The target, an antitoxin Xre/MbcA/ParS toxin-binding domain-containing protein from Roseateles (possibly just one domain of it): MDRNAVIRTFITAQRSALDRLESFAGTPTYERLLAILWTFADGDPEPWLAAWLIEPNESLGDRPLDVVGRPGGLELLIAHLERMASGVCA

The starting antibody Fv: VH: EVKLEESGGGLVQAGGSMKLSCVASGFTFSGKLMNWVRQSPEKGLEWVAEIMNYDGEVATHYAESVKGRFSISRDDSRSTVYLQMNNLRAEDTGIYYCTRFVGLDGFMSYYWGQGTSVTVSS VL: DIVLTQSPASLAVSPGQRATISCRPSESIDDGGYKNLNWFQQKPGQPPKLLIYAASNLQSGVPARFTGSGSGTDFSLNIHPMEEDDIAMYFCQQYNFGGWTFGGGTKLEIK

Co-folded model of the target and the binder:
């Protein structure tokens, strides 16, 4: 059944993203992104960061978690979060 | 309760210098994004500068009209942000506000001080 | 740089009537469907107060007679019914790479 294959593929992709997030959490790079959010967040921004990292982002063209692993990707993420600090919702 | 209190304004001659201070309370100040905004009858509200500090790095940005003349800085141990203003011009005259933006998840809050008045005489 | 052109510069409105203030960015400010335009109210001797964020969202504690709308390069603030407490300056605001941009302001008075 094509529907069951489509659902399993989607679930596998989401599990992979969560596994990569778990490995990324607590790294110095992850903590740097979190520290930027602390400059303007009201309360703990970690739940928001976790969700943002795995959700495909139109401005970045991919999941931020996948962008961060590319050449120049961290700088793009930092620039994006700094734009948010200036009052732009992402 | 977030409270921002500006000081250091006054009368200054064109070409002179002045340093503004903003003491903050009611939130964890260290590293937080802080802004200066000025207001004059002629130009209205005008963003001046921003500063944030994260992970040992300082990020600052300035309005084009003040670049090279103004410098924003902070002392997190004193919960204070500063604006050093050099080579002042008549058009720098106005009320200078210290402001804090807080946002995430589509909510926005702006906190403003009462402002400190700067008059630059020709 | 994005310039916010605000009109009119001054507006007098009778109590109970409608006040409409326009803000026109020099280029579209839509960002991924999010409209990064705010409205502030400022009464004499006070700092600005946020009324509307993201074009149409009412800030907590602001009366429902304030309505924001628009997209792209054409935004408006509507006040209906006008009350004496609404006498103030009104400014629109948006993000401008590395900073904030404000409109020139609109003085709202009782007619």
């Amino acid at each position: 059944m094509d529907r069951n294959a489509v659902i399993r593929t989607f679930i596998t992709a989401q599990r992979s993203a969560l596994d990569r997030l778990e490995s990324f959490a607590g790294t110095p790079t992850y903590e740097r992104l979190l520290a930027i959010l602390w400059t303007f967040a009201d309360g703990d921004p970690e739940p928001w960061l976790a969700a943002w990292l795995i959700e495909p982002n139109e401005s970045l063209g991919d999941r931020p978690l996948d962008v961060v692993g590319r050449p120049g990707g961290l700088e793009l993420l930092i620039a994006h979060l700094e734009r948010m600090a200036s009052g732009v919702c992402a | 309760e977030v409270k921002l209190e500006e000081s250091g304004g006054g009368l200054v001659q064109a070409g002179g210098s002045m340093k503004l201070s903003c003491v903050a309370s009611g939130f964890t100040f260290s590293g937080k994004l802080m802004n200066w905004v000025r207001q004059s009858p002629e130009k209205g509200l005008e963003w001046v500068a921003e500063i944030m500090n994260y992970d040992g790095e300082v990020a600052t940005h300035y309005a084009e009209s003040v670049k090279g003349r103004f410098s924003i800085s902070r002392d997190d141990s004193r919960s204070t942000v500063y604006l050093q203003m050099n080579n002042l011009r008549a058009e720098d005259t106005g009320i200078y506000y210290c402001t804090r933006f807080v946002g995430l998840d589509g909510f926005m809050s702006y906190y403003w001080g009462q402002g400190t008045s700067v008059t630059v005489s020709s | 740089d994005i310039v916010l052109t605000q009109s009119p510069a001054s507006l007098a409105v009778s109590p109970g009537q409608r006040a409409t203030i326009s803000c026109r960015p020099s280029e579209s400010i839509d960002d991924g469907g999010y409209k990064n335009l705010n409205w502030f109210q400022q009464k004499p001797g006070q700092p600005p107060k946020l009324l509307i964020y993201a074009a149409s969202n009412l800030q907590s504690g602001v009366p429902a007679r304030f309505t924001g709308s628009g997209s792209g390069t054409d935004f408006s603030l509507n006040i209906h019914p006008m009350e004496e407490d609404d006498i103030a300056m009104y400014f629109c605001q948006q993000y401008n790479f590395g900073g904030w941009t404000f409109g020139g302001g609109t003085k709202l008075e009782i007619k």

The site combined two main stretches of the target. One ran from R32 to W48, with helical T39 and F40 leading into a loop; the other ran from helical E82 through the loop at S86 to C89. In the starting design, VH L33 and VH G103 made backbone hydrogen bonds with target T39 and F40, respectively, and VH L104 lay against target L37, F40, P45 and W48, while VL met target R83, S86 and V88. Residues are numbered sequentially along each chain. All structures were modelled, and every verdict on binding came from a prediction rather than a measurement.

Round 1 made the mutation VL Y95->H in CDR-L3, and predicted binding was stronger. The tyrosine had rested against target R83, S86 and V88, whereas the histidine held no lasting contact. VH L33 reached target F40, but other interactions lapsed, including the salt bridge from VL D31 to target R83. The contacts did not explain the gain. This variant became the template.

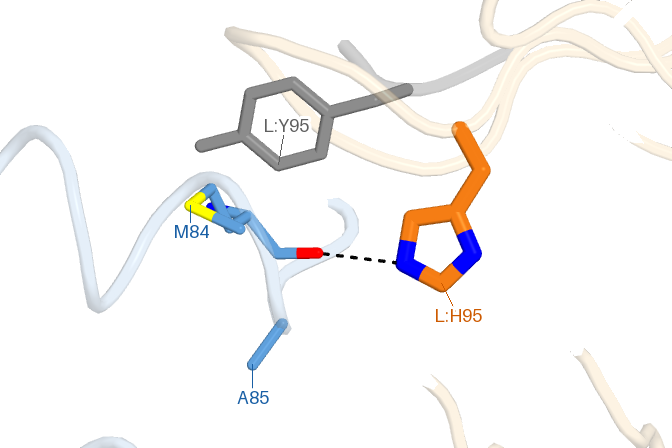
VL Y95->H near target M84 and A85, with the old binder laid onto the new pose, the old side chain gray, the new one orange and target residues blue. In every panel, a dashed line is a polar contact in that particular model; the text counts only contacts that most of the models share.

In round 2, VH Y54->R in CDR-H2 brought a predicted loss. The tyrosine had covered target A35, I36 and T39 and hydrogen-bonded to E82. Arginine formed a salt bridge with E82 but gave up the other packing, the pose shifted, and VH E57 lost its salt bridge to target R32. In this setting, the new charge pair apparently did not repay what was surrendered.

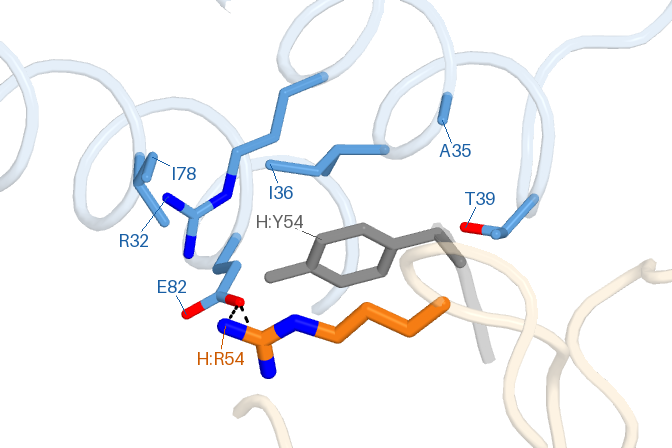
VH Y54->R among target A35, I36, T39 and E82.

Round 3 combined VH M108->Q/VL F97->L, and computed binding stayed about level. Neither residue at VH 108, in CDR-H3, engaged the target steadily. In CDR-L3, the phenylalanine had leaned on target S59 and H80, while the smaller leucine only grazed R83. That aromatic packing seemed dispensable, at least in this pairing, and neither mutation was kept.

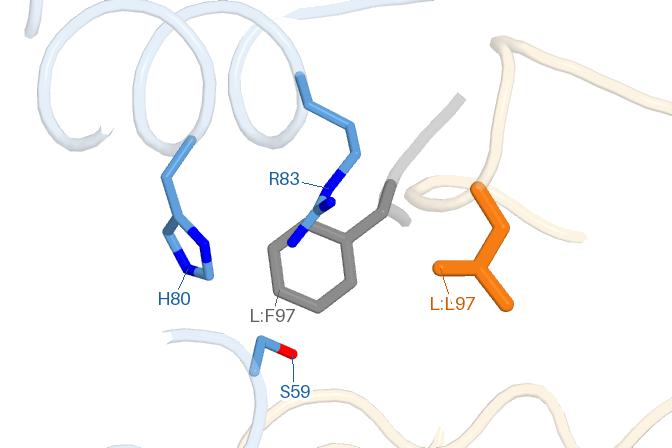
VL F97->L with target S59, H80 and R83.

With VH G103->A in round 4, predicted affinity fell. This CDR-H3 glycine had bonded to target F40 backbone to backbone, and the alanine variant could not be placed reliably on the target. Glycine permits a close approach and backbone angles that other residues disfavor, so even a methyl group may have been too much.

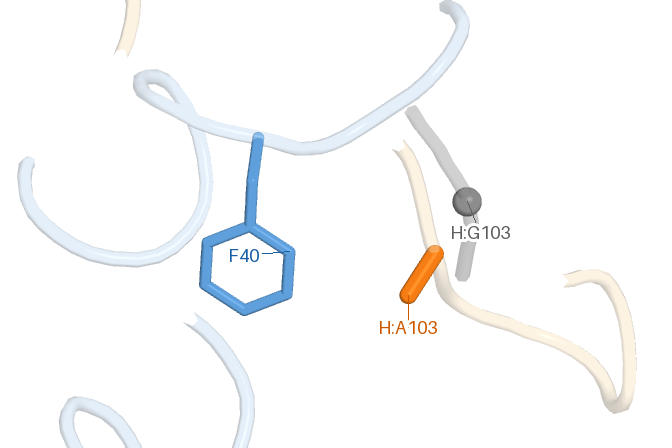
VH G103->A beside target F40.

Round 5 tried VH G31->I/VH D55->G, and computed binding went down. The CDR-H1 glycine had only brushed target T39, and the CDR-H2 aspartate had been similarly marginal at target R32 and A35. No trustworthy pose emerged. Removing a glycine from one loop and adding one to another could have altered either loop's shape, and the effects could not be separated.

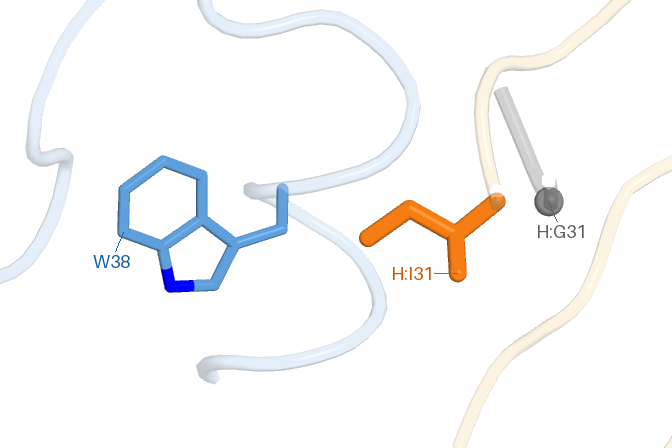
VH G31->I near target W38.

VH G103->F, in round 6, weakened predicted binding. The glycine's backbone bond to target F40 gave way to an uncertain pose. A phenyl ring might seem suited to a neighborhood containing target F40, W48 and M84, but hydrophobic surface helps only if it fits, and this position probably had no room.

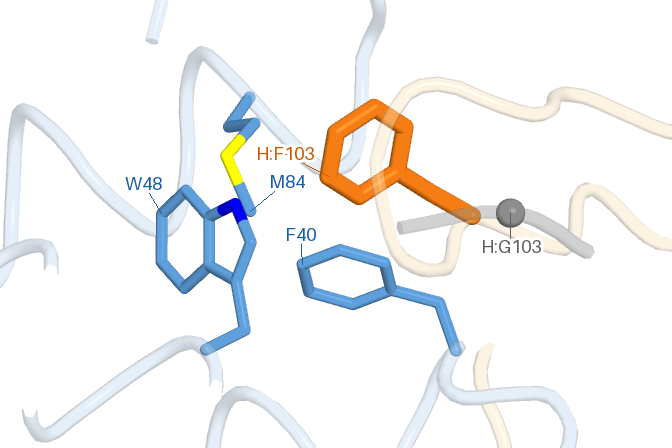
VH G103->F with target F40, W48 and M84.

Round 7 made VH Y54->F, and predicted affinity dropped. Phenylalanine still lay on target A35 and I36, but the hydrogen bond to E82 disappeared, along with packing against E82 and T39. Since only a hydroxyl had been removed, the polar link to that glutamate appeared to matter. On this template, neither the plain ring nor arginine matched a tyrosine that offered packing and a hydrogen bond together.

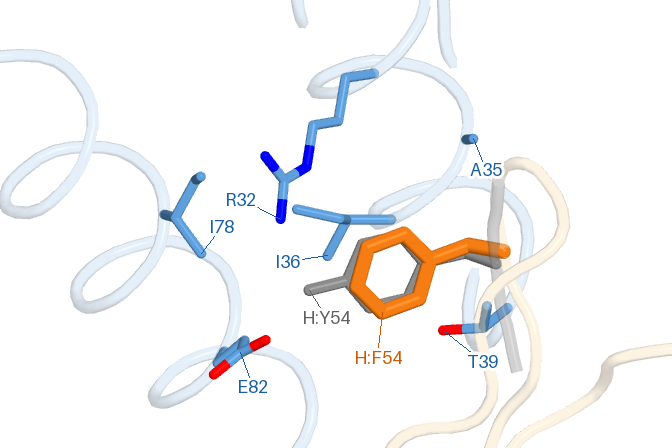
VH Y54->F among target A35, I36, T39 and E82.

The pair VH L33->Y/VL G98->D gave a predicted loss in round 8. The CDR-H1 leucine had nestled among target T39, F40 and A85 while its backbone bonded to T39; the CDR-L3 glycine had scarcely reached target R83. The variant's placement was too doubtful to interpret. Added bulk at one position or added charge at the other could have been responsible.

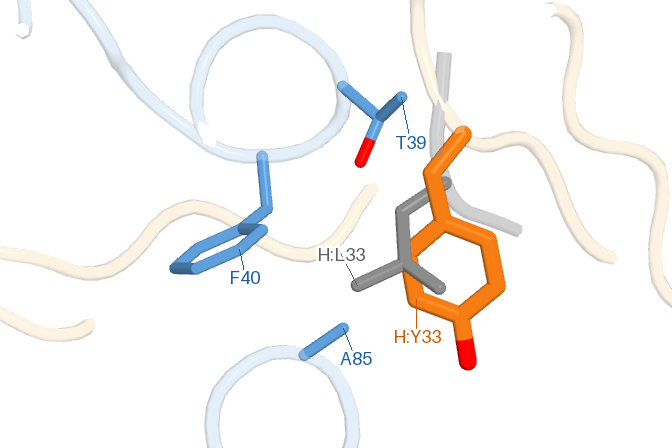
VH L33->Y with target T39, F40 and A85.

Round 9 introduced VL F97->L/VL G99->S, and predicted binding was weaker. In the template, the phenylalanine met target S59 and H80 and the glycine lightly touched S86, but the variant found no dependable pose. The leucine had been tolerated with a different partner in round 3, which cast suspicion on the serine without isolating it.

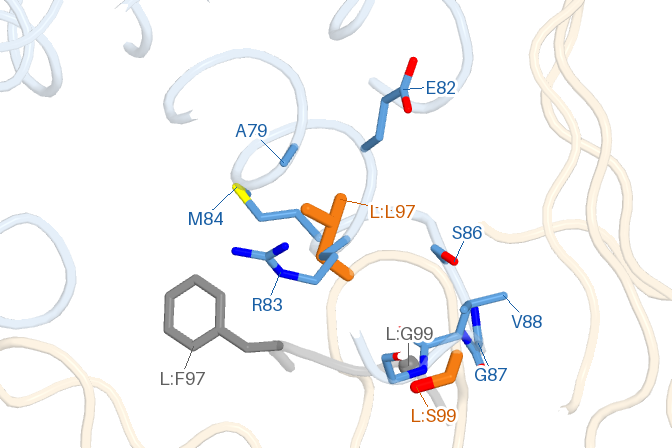
VL F97->L/VL G99->S, with the variant laid onto the earlier design's pose, near target R83, S86, G87 and V88.

In round 10, VH L33->F/VH D55->W sent computed binding down. Phenylalanine preserved the backbone bond to target T39 but traded contact with F40 for S86. Tryptophan spread over target P28, E31 and R32, where aspartate had made little contact. The pose moved, drawing CDR-H1 onto target W38 while CDR-H2 lost packing at target T39 and E82 and the salt bridge to R32. The larger rings seemingly bought new contacts at the expense of more useful ones, though neither could be blamed alone.

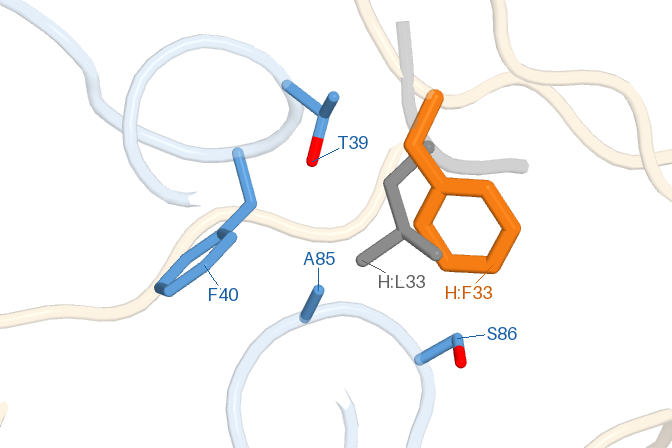
VH L33->F beside target T39, F40, A85 and S86.

Round 11, VL G98->A, left predicted affinity essentially unchanged. The glycine's faint contact with target R83 disappeared, and alanine found no steady partner. Target R32 lost its salt bridge with VH E57 and gained packing from VH Y54. A methyl group seemed tolerable at this lightly engaged position, and the template stood.

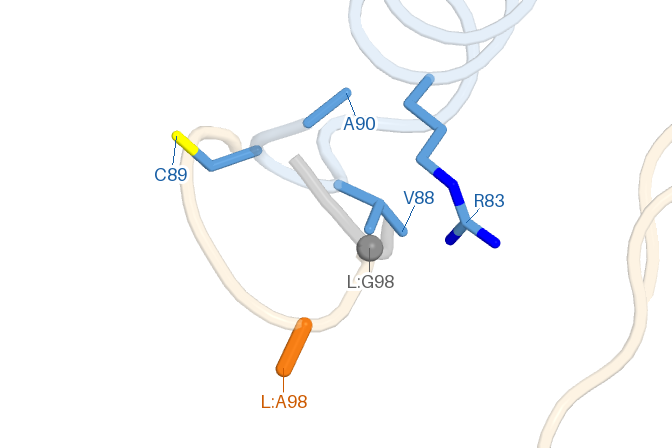
VL G98->A near target R83, V88, C89 and A90.

Round 12 made VH G103->L, and predicted affinity fell sharply. Where glycine had bonded to the backbone of target F40, leucine left no credible pose. Alanine, phenylalanine and leucine had now all done worse, and not in order of size. The simplest inference was that this backbone pairing needed a residue with no side chain.

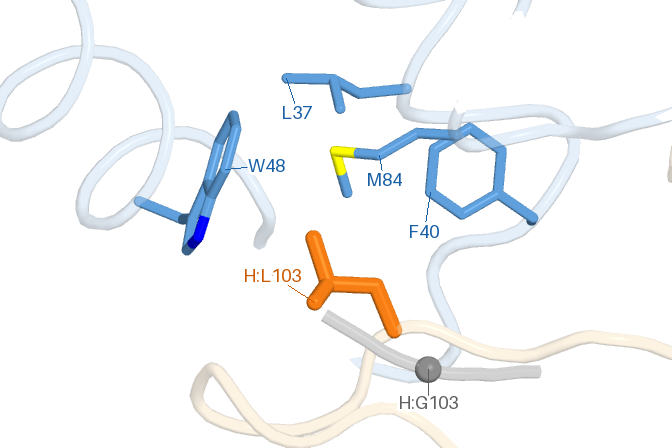
VH G103->L among target L37, F40, W48 and M84.

After VH L33->H in round 13, computed binding was about the same. Histidine retained the backbone bond to target T39 and the packing at T39 and A85, losing F40 but adding a hydrogen bond to the A85 backbone. Elsewhere, VH M52 reached target A85 and VH F107 reached D42. These additions may have offset the lost hydrophobic contact. The template kept its leucine.

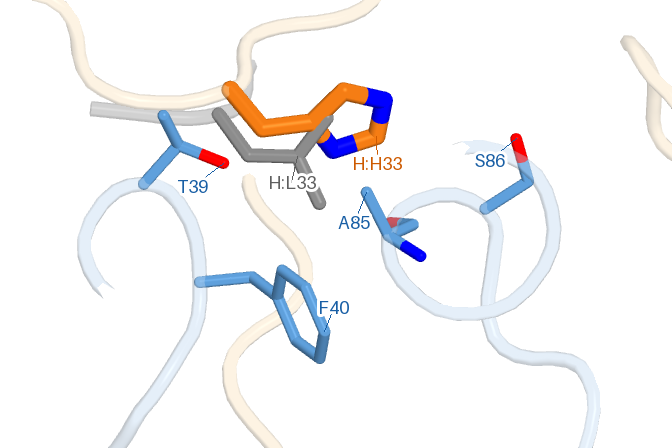
VH L33->H with target T39, F40, A85 and S86.

Round 14 tested VL G99->S alone, and the result was a predicted loss. Glycine had skimmed target S86, while serine made no stable contact. VH L104 left target A41, and VH K32 gained a hydrogen bond to the backbone of target W38. These small exchanges explained little, but the outcome agreed with round 9 and suggested that CDR-L3 needed glycine here for its shape.

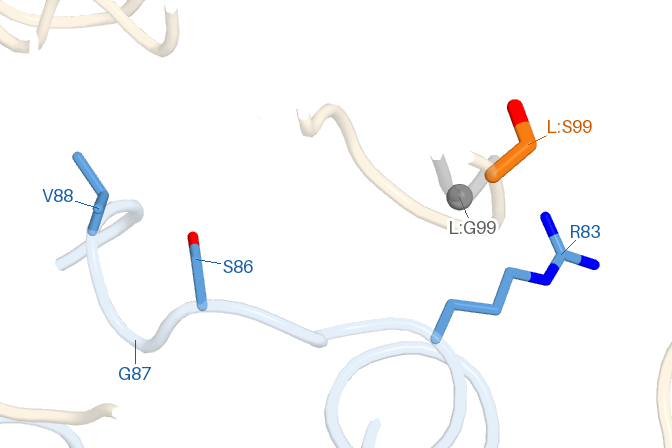
VL G99->S near target R83, S86, G87 and V88.

VH F101->L in round 15 made no appreciable difference to predicted binding. The CDR-H3 phenylalanine had pressed against target F40, whereas leucine only just reached F40 and A85. The contact between the rings apparently contributed little that a smaller hydrophobic residue could not supply. The mutation was not carried forward.

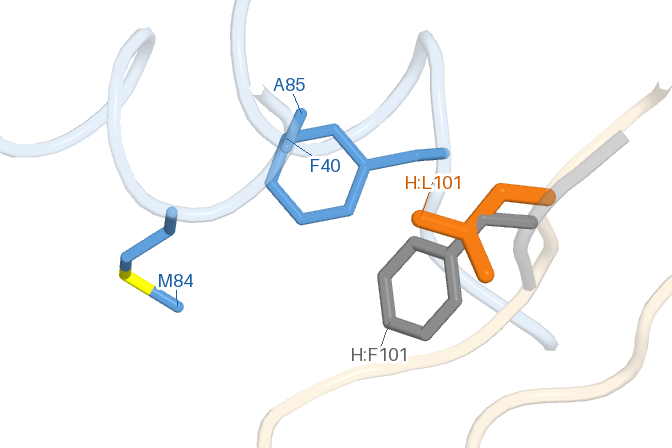
VH F101->L beside target F40, M84 and A85.

Round 16 paired VH M52->R/VH M108->Q, and computed binding went up. The CDR-H2 methionine had simply rested on target T39. Arginine lay along T39 and E82 and hydrogen-bonded to T39, S86 and the E82 backbone, its long, donor-rich side chain spanning both stretches of the site. VH 108 still had no steady contact. The pose shifted, with VL G98 bonding to the backbone of target G87 and VL W100 to that of A85, while VH L33 lost target F40 and VH E57 its salt bridge to R32. The contacts pointed toward the arginine, but no variant isolated it. Both mutations entered the template.

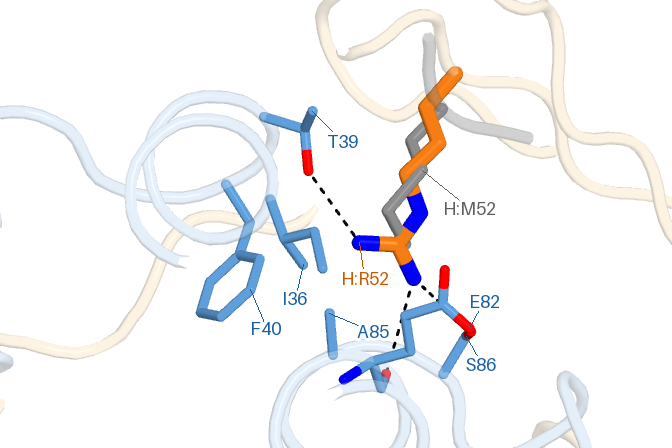
VH M52->R among target T39, E82, A85 and S86.

Round 17 applied VH Y54->R to the new template, and predicted affinity rose. The tyrosine had lain on target A35, I36 and T39 and hydrogen-bonded to E82. Arginine formed a salt bridge with E82, as in round 2, but now also reached target C89. VH E50 gained packing against target V88 and VH R100 a hydrogen bond to the A41 backbone, although VH R52 lost its hydrogen bond to target T39. The pose adopted in round 16 plausibly put the target's loop within reach, turning an earlier predicted loss into a gain. The mutation was kept.

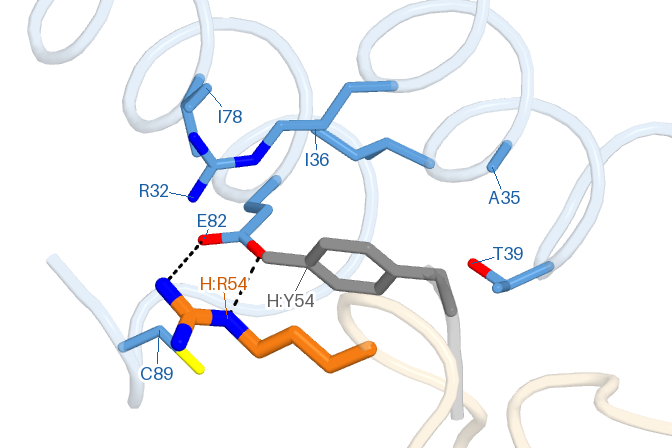
VH Y54->R with target A35, I36, T39, E82 and C89.

The best design carried VH M52->R/VH Y54->R/VH M108->Q/VL Y95->H. Its predicted binding was far stronger than that of the start, and its interface was modelled with moderate confidence.

Its sequence was: VH: EVKLEESGGGLVQAGGSMKLSCVASGFTFSGKLMNWVRQSPEKGLEWVAEIRNRDGEVATHYAESVKGRFSISRDDSRSTVYLQMNNLRAEDTGIYYCTRFVGLDGFQSYYWGQGTSVTVSS VL: DIVLTQSPASLAVSPGQRATISCRPSESIDDGGYKNLNWFQQKPGQPPKLLIYAASNLQSGVPARFTGSGSGTDFSLNIHPMEEDDIAMYFCQQHNFGGWTFGGGTKLEIK

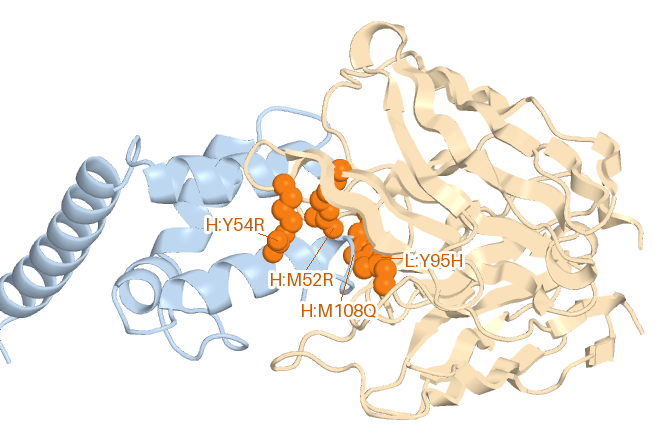
The whole final complex, with the target pale blue, the binder pale orange and the side chains that differ from the start as orange spheres.

The predictions favored a binder that met this target's backbone closely. VH L33 paired with target T39 and VH G103 with F40, beside the hydrophobic VH L104 on target L37, F40, A41, P45 and W48. VH 103 called for glycine, while VH 33 accepted leucine or histidine and VH 101 either phenylalanine or leucine. In the final model, CDR-L3 residues H95, N96, G98 and W100 hydrogen-bonded along the target backbone from R83 to V88, and histidine was preferred to tyrosine at VL 95.

Around that core, the predictions favored complementary charges: arginines at VH 52 and 54, the latter paired with target E82, and aspartates at VH 55 and VL 31 facing target R32 and R83. VH 54 appeared to need a side chain able to bond to E82, and arginine surpassed tyrosine only once VH R52 and VH Q108 were present. The changes to avoid were a side chain at VH 103, serine at VL 99 and a bare phenyl ring at VH 54. Large aromatics at VH 33 were also suspect, although they were tried only alongside other mutations.